# A minibinder for a PIN domain: hydrophobic patch and charged rim

The site posed a problem of mixed chemistry: a binder had to cover exposed leucine, isoleucine and proline side chains while accommodating the acids and lysines around them. The target was a PIN domain-containing nucleotide-binding protein from Geminocystaceae, and the starting design was a 71-residue minibinder.

Target sequence: MFLVVDANILIGELLRKRGQEIILNPMLTLYVSERVFSEANYELDKRVNFMIQQKRLTQNEGKKRLGDAKLIVESLNMVIFSDYQHLENHAKNLIPRDLNDWETVAISILLDVDIWTKDSDFIGCGRATWTTDTLIYLINANLLTI

Starting binder: MIEKFKKILQKIPPEDEEKHDEVIKEYIKEAKKKGYSPSQIKKGVGILSMEQPEVDRIFFLKLYKKHIKSN

Structure prediction before any mutation:
Amino acid sequence: MFLVVDANILIGELLRKRGQEIILNPMLTLYVSERVFSEANYELDKRVNFMIQQKRLTQNEGKKRLGDAKLIVESLNMVIFSDYQHLENHAKNLIPRDLNDWETVAISILLDVDIWTKDSDFIGCGRATWTTDTLIYLINANLLTI
Amino acid sequence: MIEKFKKILQKIPPEDEEKHDEVIKEYIKEAKKKGYSPSQIKKGVGILSMEQPEVDRIFFLKLYKKHIKSN
């Protein structure tokens, strides 16, 4: 199953055990925009440091989670901006409520792949969307071979 | 070819990291010899990891990264 993943999903799931298991499932092929890929390390650092500050993680636990998350990001398929840049205006017209997510829509069109998101602003963009819960349902039912 | 390695993994205790390392190393070596691409080998390591549900997926990703460049 081929998906482009939005930034909010990616950062949130990389720091969760269940999210990592979905991302690393061998039946999924995941794409991310160059922008999401380049921002991921900064957003992960920020999130992990906040969790340490809140005493939800020790410094050692934070270091391990950050290292694991960054390693997973390196394993994702990055789509270079120059490959999808020509779809900018078209993609923005399809998602007028959240223009910041146009790159995810553009990659979905470019590669003809579905979108992994929780954001209702993708409804009606003309691309199939999957939430984490719907992906978990497919995984638990062994339906990912479709 | 991958079925051979699935059966070997099924016999390894989940905590035996050295044996998992050896099996993944051998899988990558044989997969390269058969002309599989790095992306195909990564997927194959992911499939093999499913034989060890008690071991974190990230552990097998680390083994892939370790051995894909060393041969």

All structures and effects on binding came from computation, so they were informed guesses rather than measurements. Each candidate carried substitutions in the binder and was compared with the template, the best design up to that point.

## Helix 4 and the patch around target L71

The first candidate was L61I+K62E. L61 had rested on target L71, I72 and S75, while K62 had touched target L71 and formed a salt bridge with D68, close to the like charge of K64. The pair was predicted to weaken the interaction greatly. No reliable pose emerged, and a glutamate facing target D68 may have contributed repulsion.

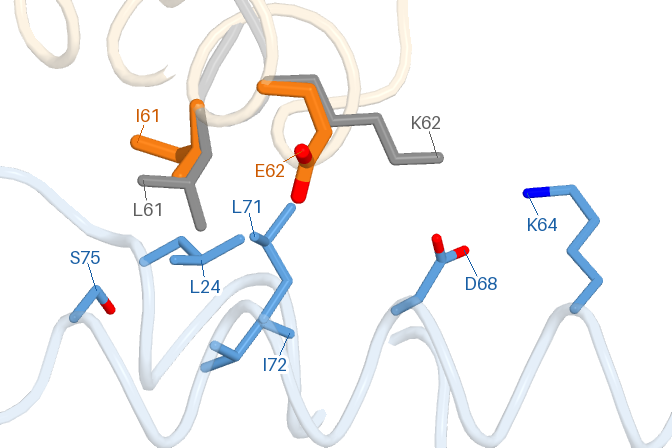
L61I+K62E overlaid on the template's pose near target K64, D68 and L71, with old side chains gray, new ones orange and target residues blue. Dashes in these pictures mark polar contacts in a single prediction; some don't hold up in repeat predictions, and the text doesn't count them.

I58L+K62I replaced the same lysine and an isoleucine that had packed against target L24, D68 and I72. Carrying both, the binder formed a far weaker modelled interaction than the template. Its placement was uncertain; either the lost charge or the reshaped side chain at 58 could have been responsible.

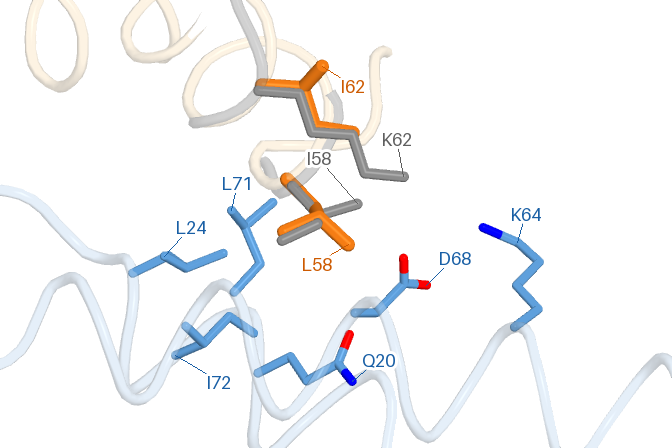
I58L+K62I near target L24, D68 and I72.

L61I alone changed the leucine lying on target L71, I72 and S75. Predicted binding fell sharply, with no dependable pose. Since the two residues are isomers, shape probably mattered here, and isoleucine branches closer to the backbone.

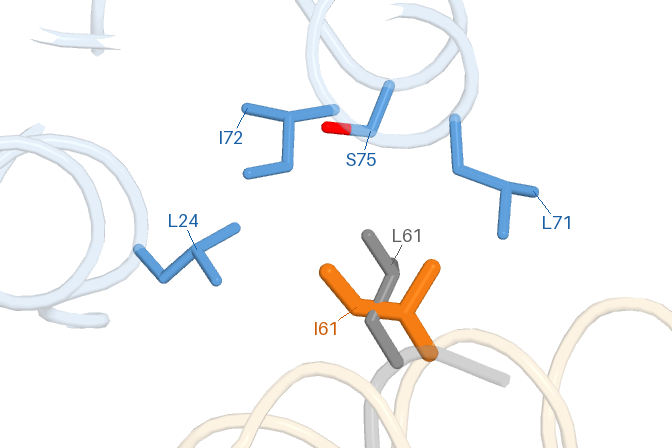
L61I near target L71, I72 and S75.

I47V+L61V shortened that leucine and a helix 3 isoleucine that had touched target P26. This was predicted to weaken the interaction. The binder had no settled position, and both valines may have lacked reach. The contacts did not explain why the loss was milder than with L61I.

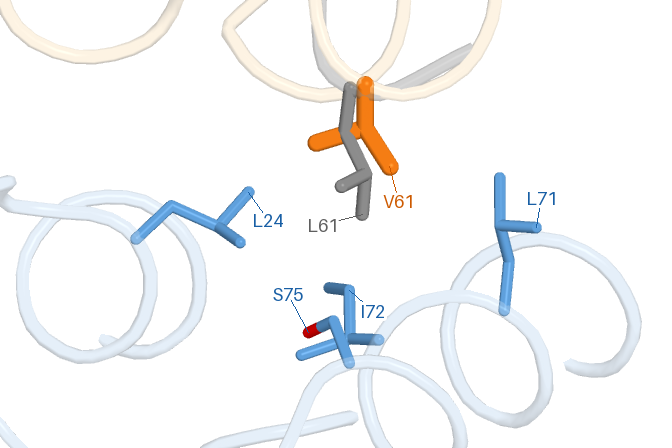
L61V near target L24, L71 and I72.

## Helix 3 beside target P26 and S75

G46E+M50P altered a glycine that had grazed target P26 and a methionine that had lain against it. The candidate's computed interaction was much weaker than the template's. It could not be placed reliably, perhaps because proline disturbed the helix or glutamate brought charge to a nonpolar surface.

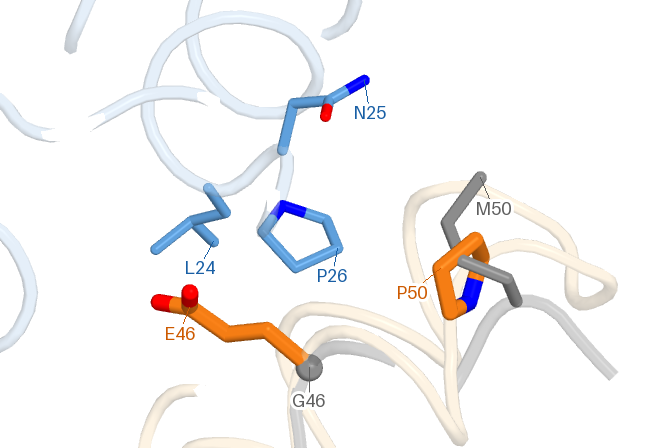
G46E+M50P overlaid near target L24, N25 and P26.

I47D+I58A removed two isoleucines, the first on target P26 and the second on target L24, D68 and I72. Expected binding dropped steeply, leaving no trustworthy pose. Stripping hydrophobic surface from both helices was a plausible cause.

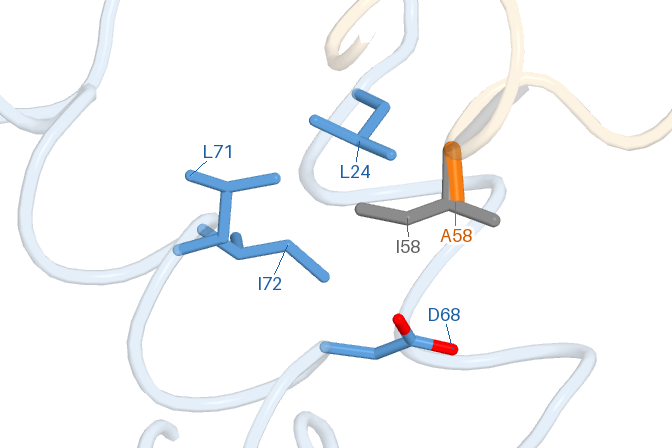
I58A overlaid near target L24, D68 and I72.

K42M exchanged a lysine that had packed against target S75. It strengthened the predicted interaction and became the template. Methionine kept the same contact, which suggested that a long, neutral chain suited a spot where the lysine had made no salt bridge with the target.

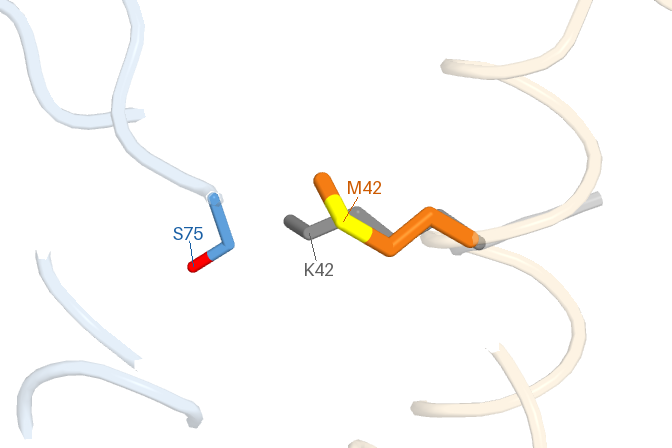
K42M beside target S75.

## The loop and helix 4 beside target E21

In D56P+R57K, the outgoing aspartate had paired with target K17 but sat near the like-charged E21. The arginine had packed on target E21 and L24 and held E21 through a salt bridge and a backbone hydrogen bond. The candidate's modelled interaction was far stronger, and it became the template.

K57 kept the arginine's contacts and added target N25, while P56 only brushed E21. The bridge to target K17 was lost, as was the contact of binder I58 with target L24. Relief of repulsion, a stiffer loop or the lysine's fit could each have helped.

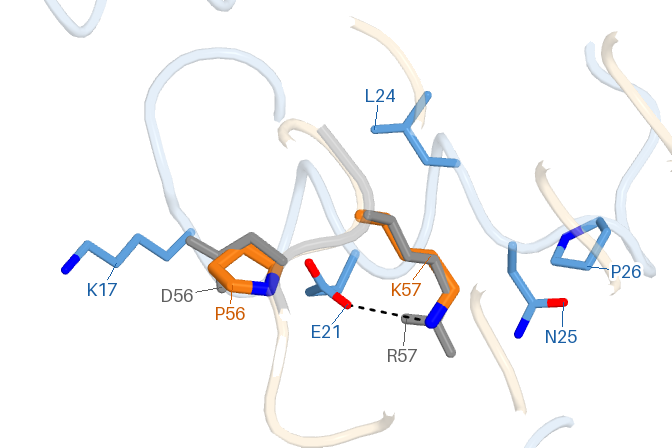
D56P+R57K near target K17, E21, L24 and N25.

## The face shared by both helices

M42H+I58G replaced the methionine on target S75 and the isoleucine on target D68 and I72. Predicted binding was greatly reduced, and no clear pose remained. Glycine offers no side chain and favors helices poorly, though the histidine may also have fitted badly.

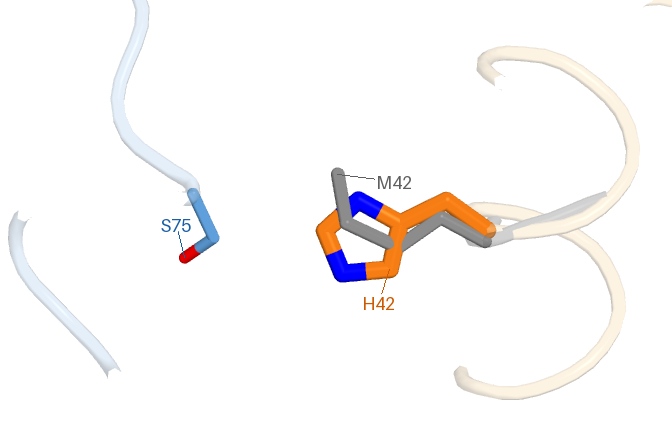
M42H overlaid beside target S75.

G46N+I58K put polar groups where glycine had skimmed target P26 and isoleucine had covered target D68 and I72. The pair was expected to weaken the interaction severely. No secure placement resulted; any attraction between lysine and target D68 may have been outweighed by the cost of burying polar groups.

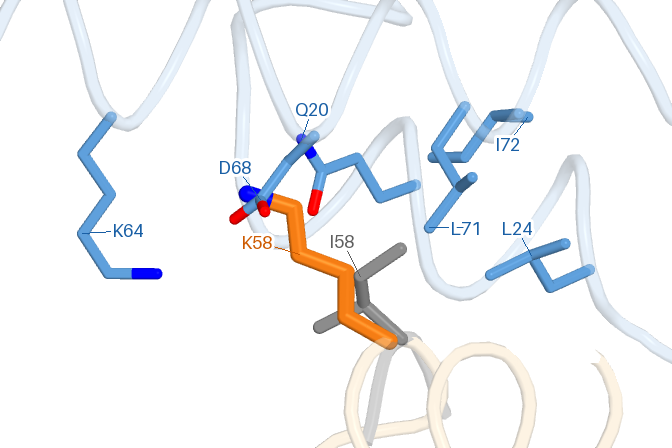
I58K overlaid near target K64, D68 and I72.

I58L+L61F changed the binder's two residues on target I72, which had also touched D68 and L71 respectively. With these, the computed interaction was far weaker than the template's. The pose was unresolved although both positions stayed hydrophobic, again pointing to shape.

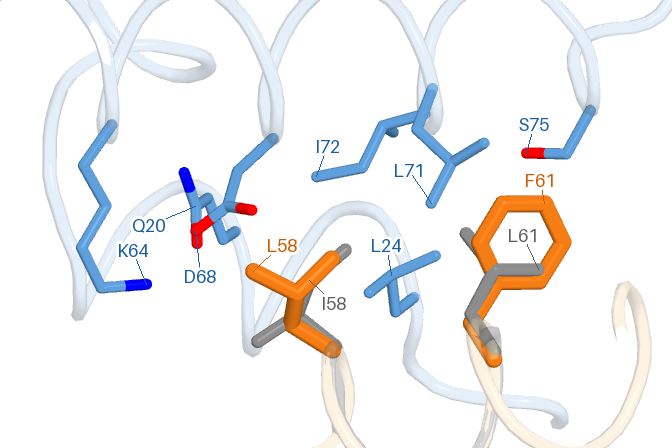
I58L+L61F overlaid near target D68, L71 and I72.

K43Q+L61Q replaced a lysine at the fringe of target P26 and the leucine on target L71 and I72. Modelled binding declined sharply, without a credible pose. An amide would probably have been a poor partner for those two nonpolar side chains, though K43Q was never tested separately.

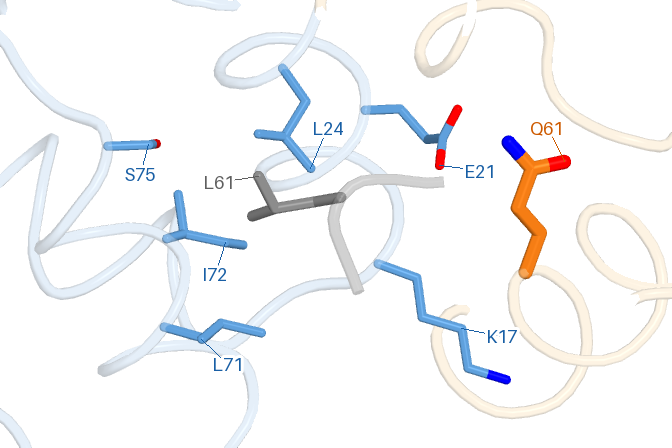
L61Q overlaid near target L24, L71 and I72.

M42S+L61V shrank the residues lying on target S75 and on target L71 and I72. The combination was predicted to weaken the interaction greatly. No firm arrangement appeared, possibly because both shorter side chains left gaps.

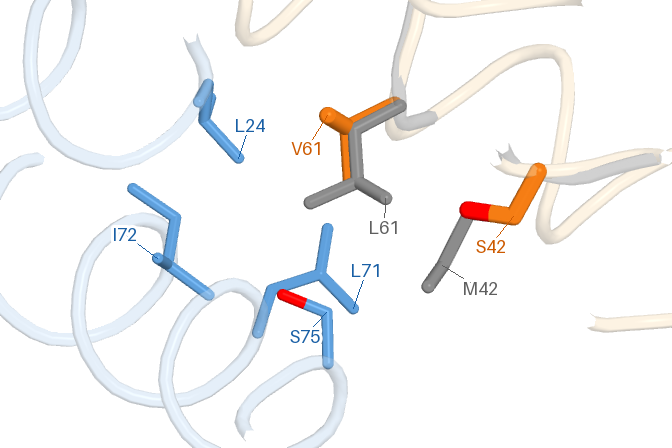
M42S+L61V overlaid near target L71, I72 and S75.

M50F+L61F introduced rings in place of the methionine on target P26 and the leucine on target L71 and I72. The resulting interaction was computed to be much weaker than the template's. The binder's position was doubtful, and either rigid ring may have crowded the interface.

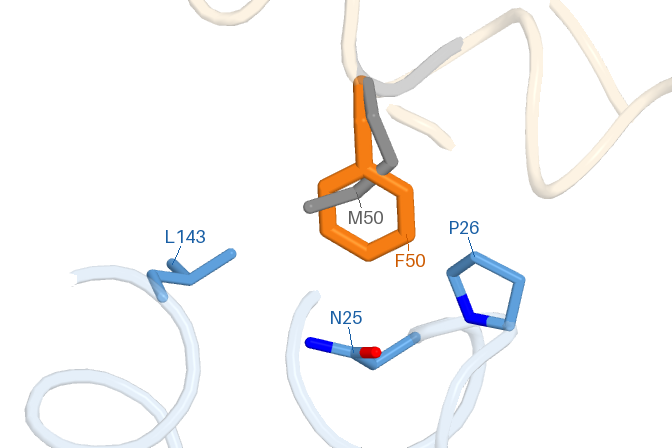
M50F overlaid near target N25, P26 and L143.

P56Y+I58Y replaced the proline that had brushed target E21 and the isoleucine on target D68 and I72. Expected binding fell steeply, with no convincing pose. Excess bulk or a looser loop might have accounted for it.

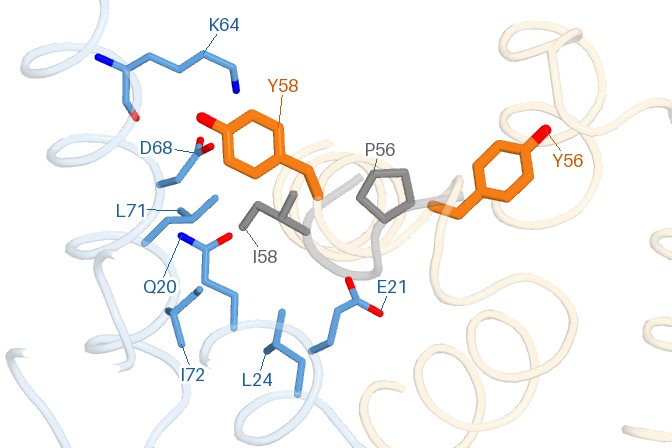
P56Y+I58Y overlaid near target E21, D68 and I72.

## The flanks at target L24 and E74

G46L+K65M changed the glycine at the edge of target P26 and a lysine that had packed on target L71 and formed a salt bridge with E74. The pair strengthened the predicted interaction and became the template.

L46 settled against target L24 and P26, and binder L61 also gained contact with L24. M65 lost the salt bridge and made only glancing contact with target L71 and E74. The added hydrophobic packing seemed the likelier source of the gain, but neither substitution was tested alone.

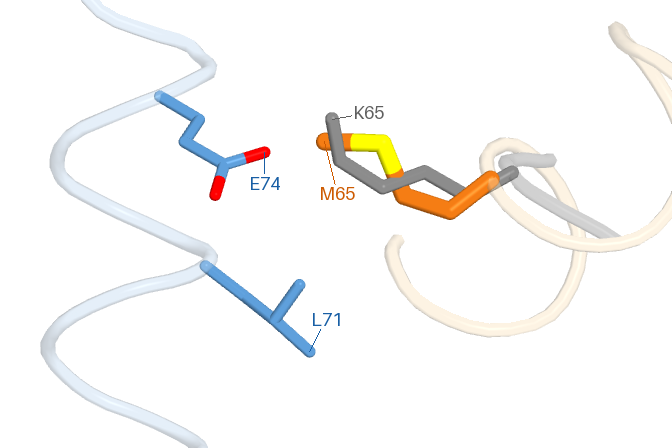
K65M near target L71 and E74.

L46F+K57R enlarged the leucine on target L24 and P26 and restored arginine where lysine had engaged target E21, L24 and N25. Carrying both, the binder had a far weaker modelled interaction than the template.

F46 touched the same residues as leucine had. R57 kept the hydrogen bond and salt bridge to target E21 and the contact with L24, but no longer packed on E21 or N25. That lost packing or a poorly fitting ring may have contributed, though the contacts hardly explained so large a drop.

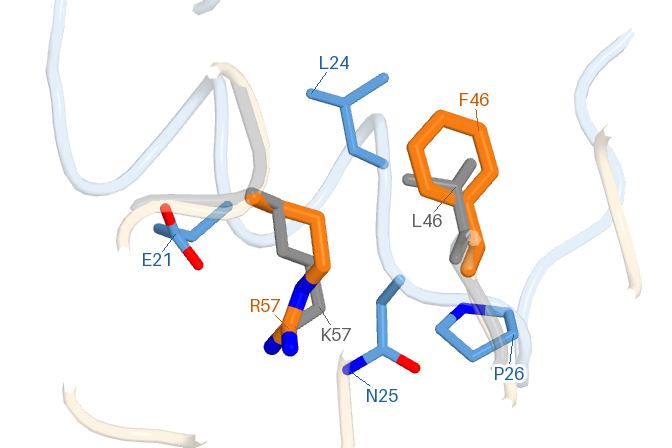
L46F+K57R near target E21, L24, N25 and P26.

## The interface as a whole

The best design carried K42M+G46L+D56P+R57K+K65M. Its interface was confidently modelled, and its predicted binding was far better than that of the starting design.

Final binder: MIEKFKKILQKIPPEDEEKHDEVIKEYIKEAKKKGYSPSQIMKGVLILSMEQPEVPKIFFLKLYMKHIKSN

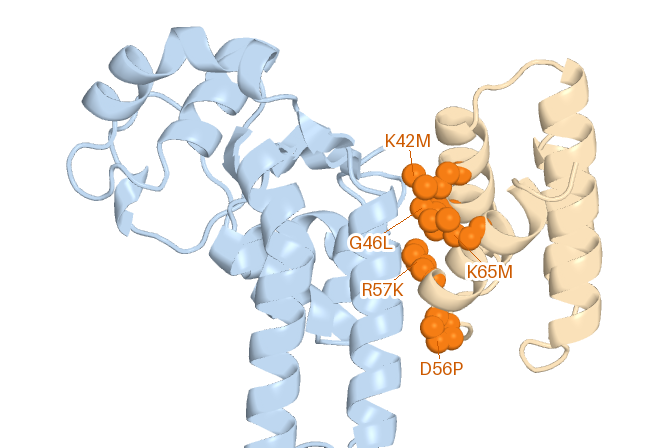
The final complex, with the target pale blue, the binder pale orange and side chains that differ from the start as orange spheres.

The predictions favored aliphatic side chains of particular shapes at the center: binder L61 against target L24, L71, I72 and S75, and I58 against target D68 and I72. On helix 3 they favored neutral M42 on target S75, with L46, I47 and M50 around target P26. L46 also reached target L24, and I47 reached target I146. At the rim, they favored lysines at 57 and 62 facing target E21 and D68, with proline at 56, while the salt bridges to target K17 and E74 appeared dispensable.

The predictions argued most directly against isoleucine at 61. Every other candidate that altered 58, 61 or 62 also lost ground, as did those that introduced aromatic rings or made the P26 contacts polar. Those substitutions came in pairs, so the case against any single one was less certain.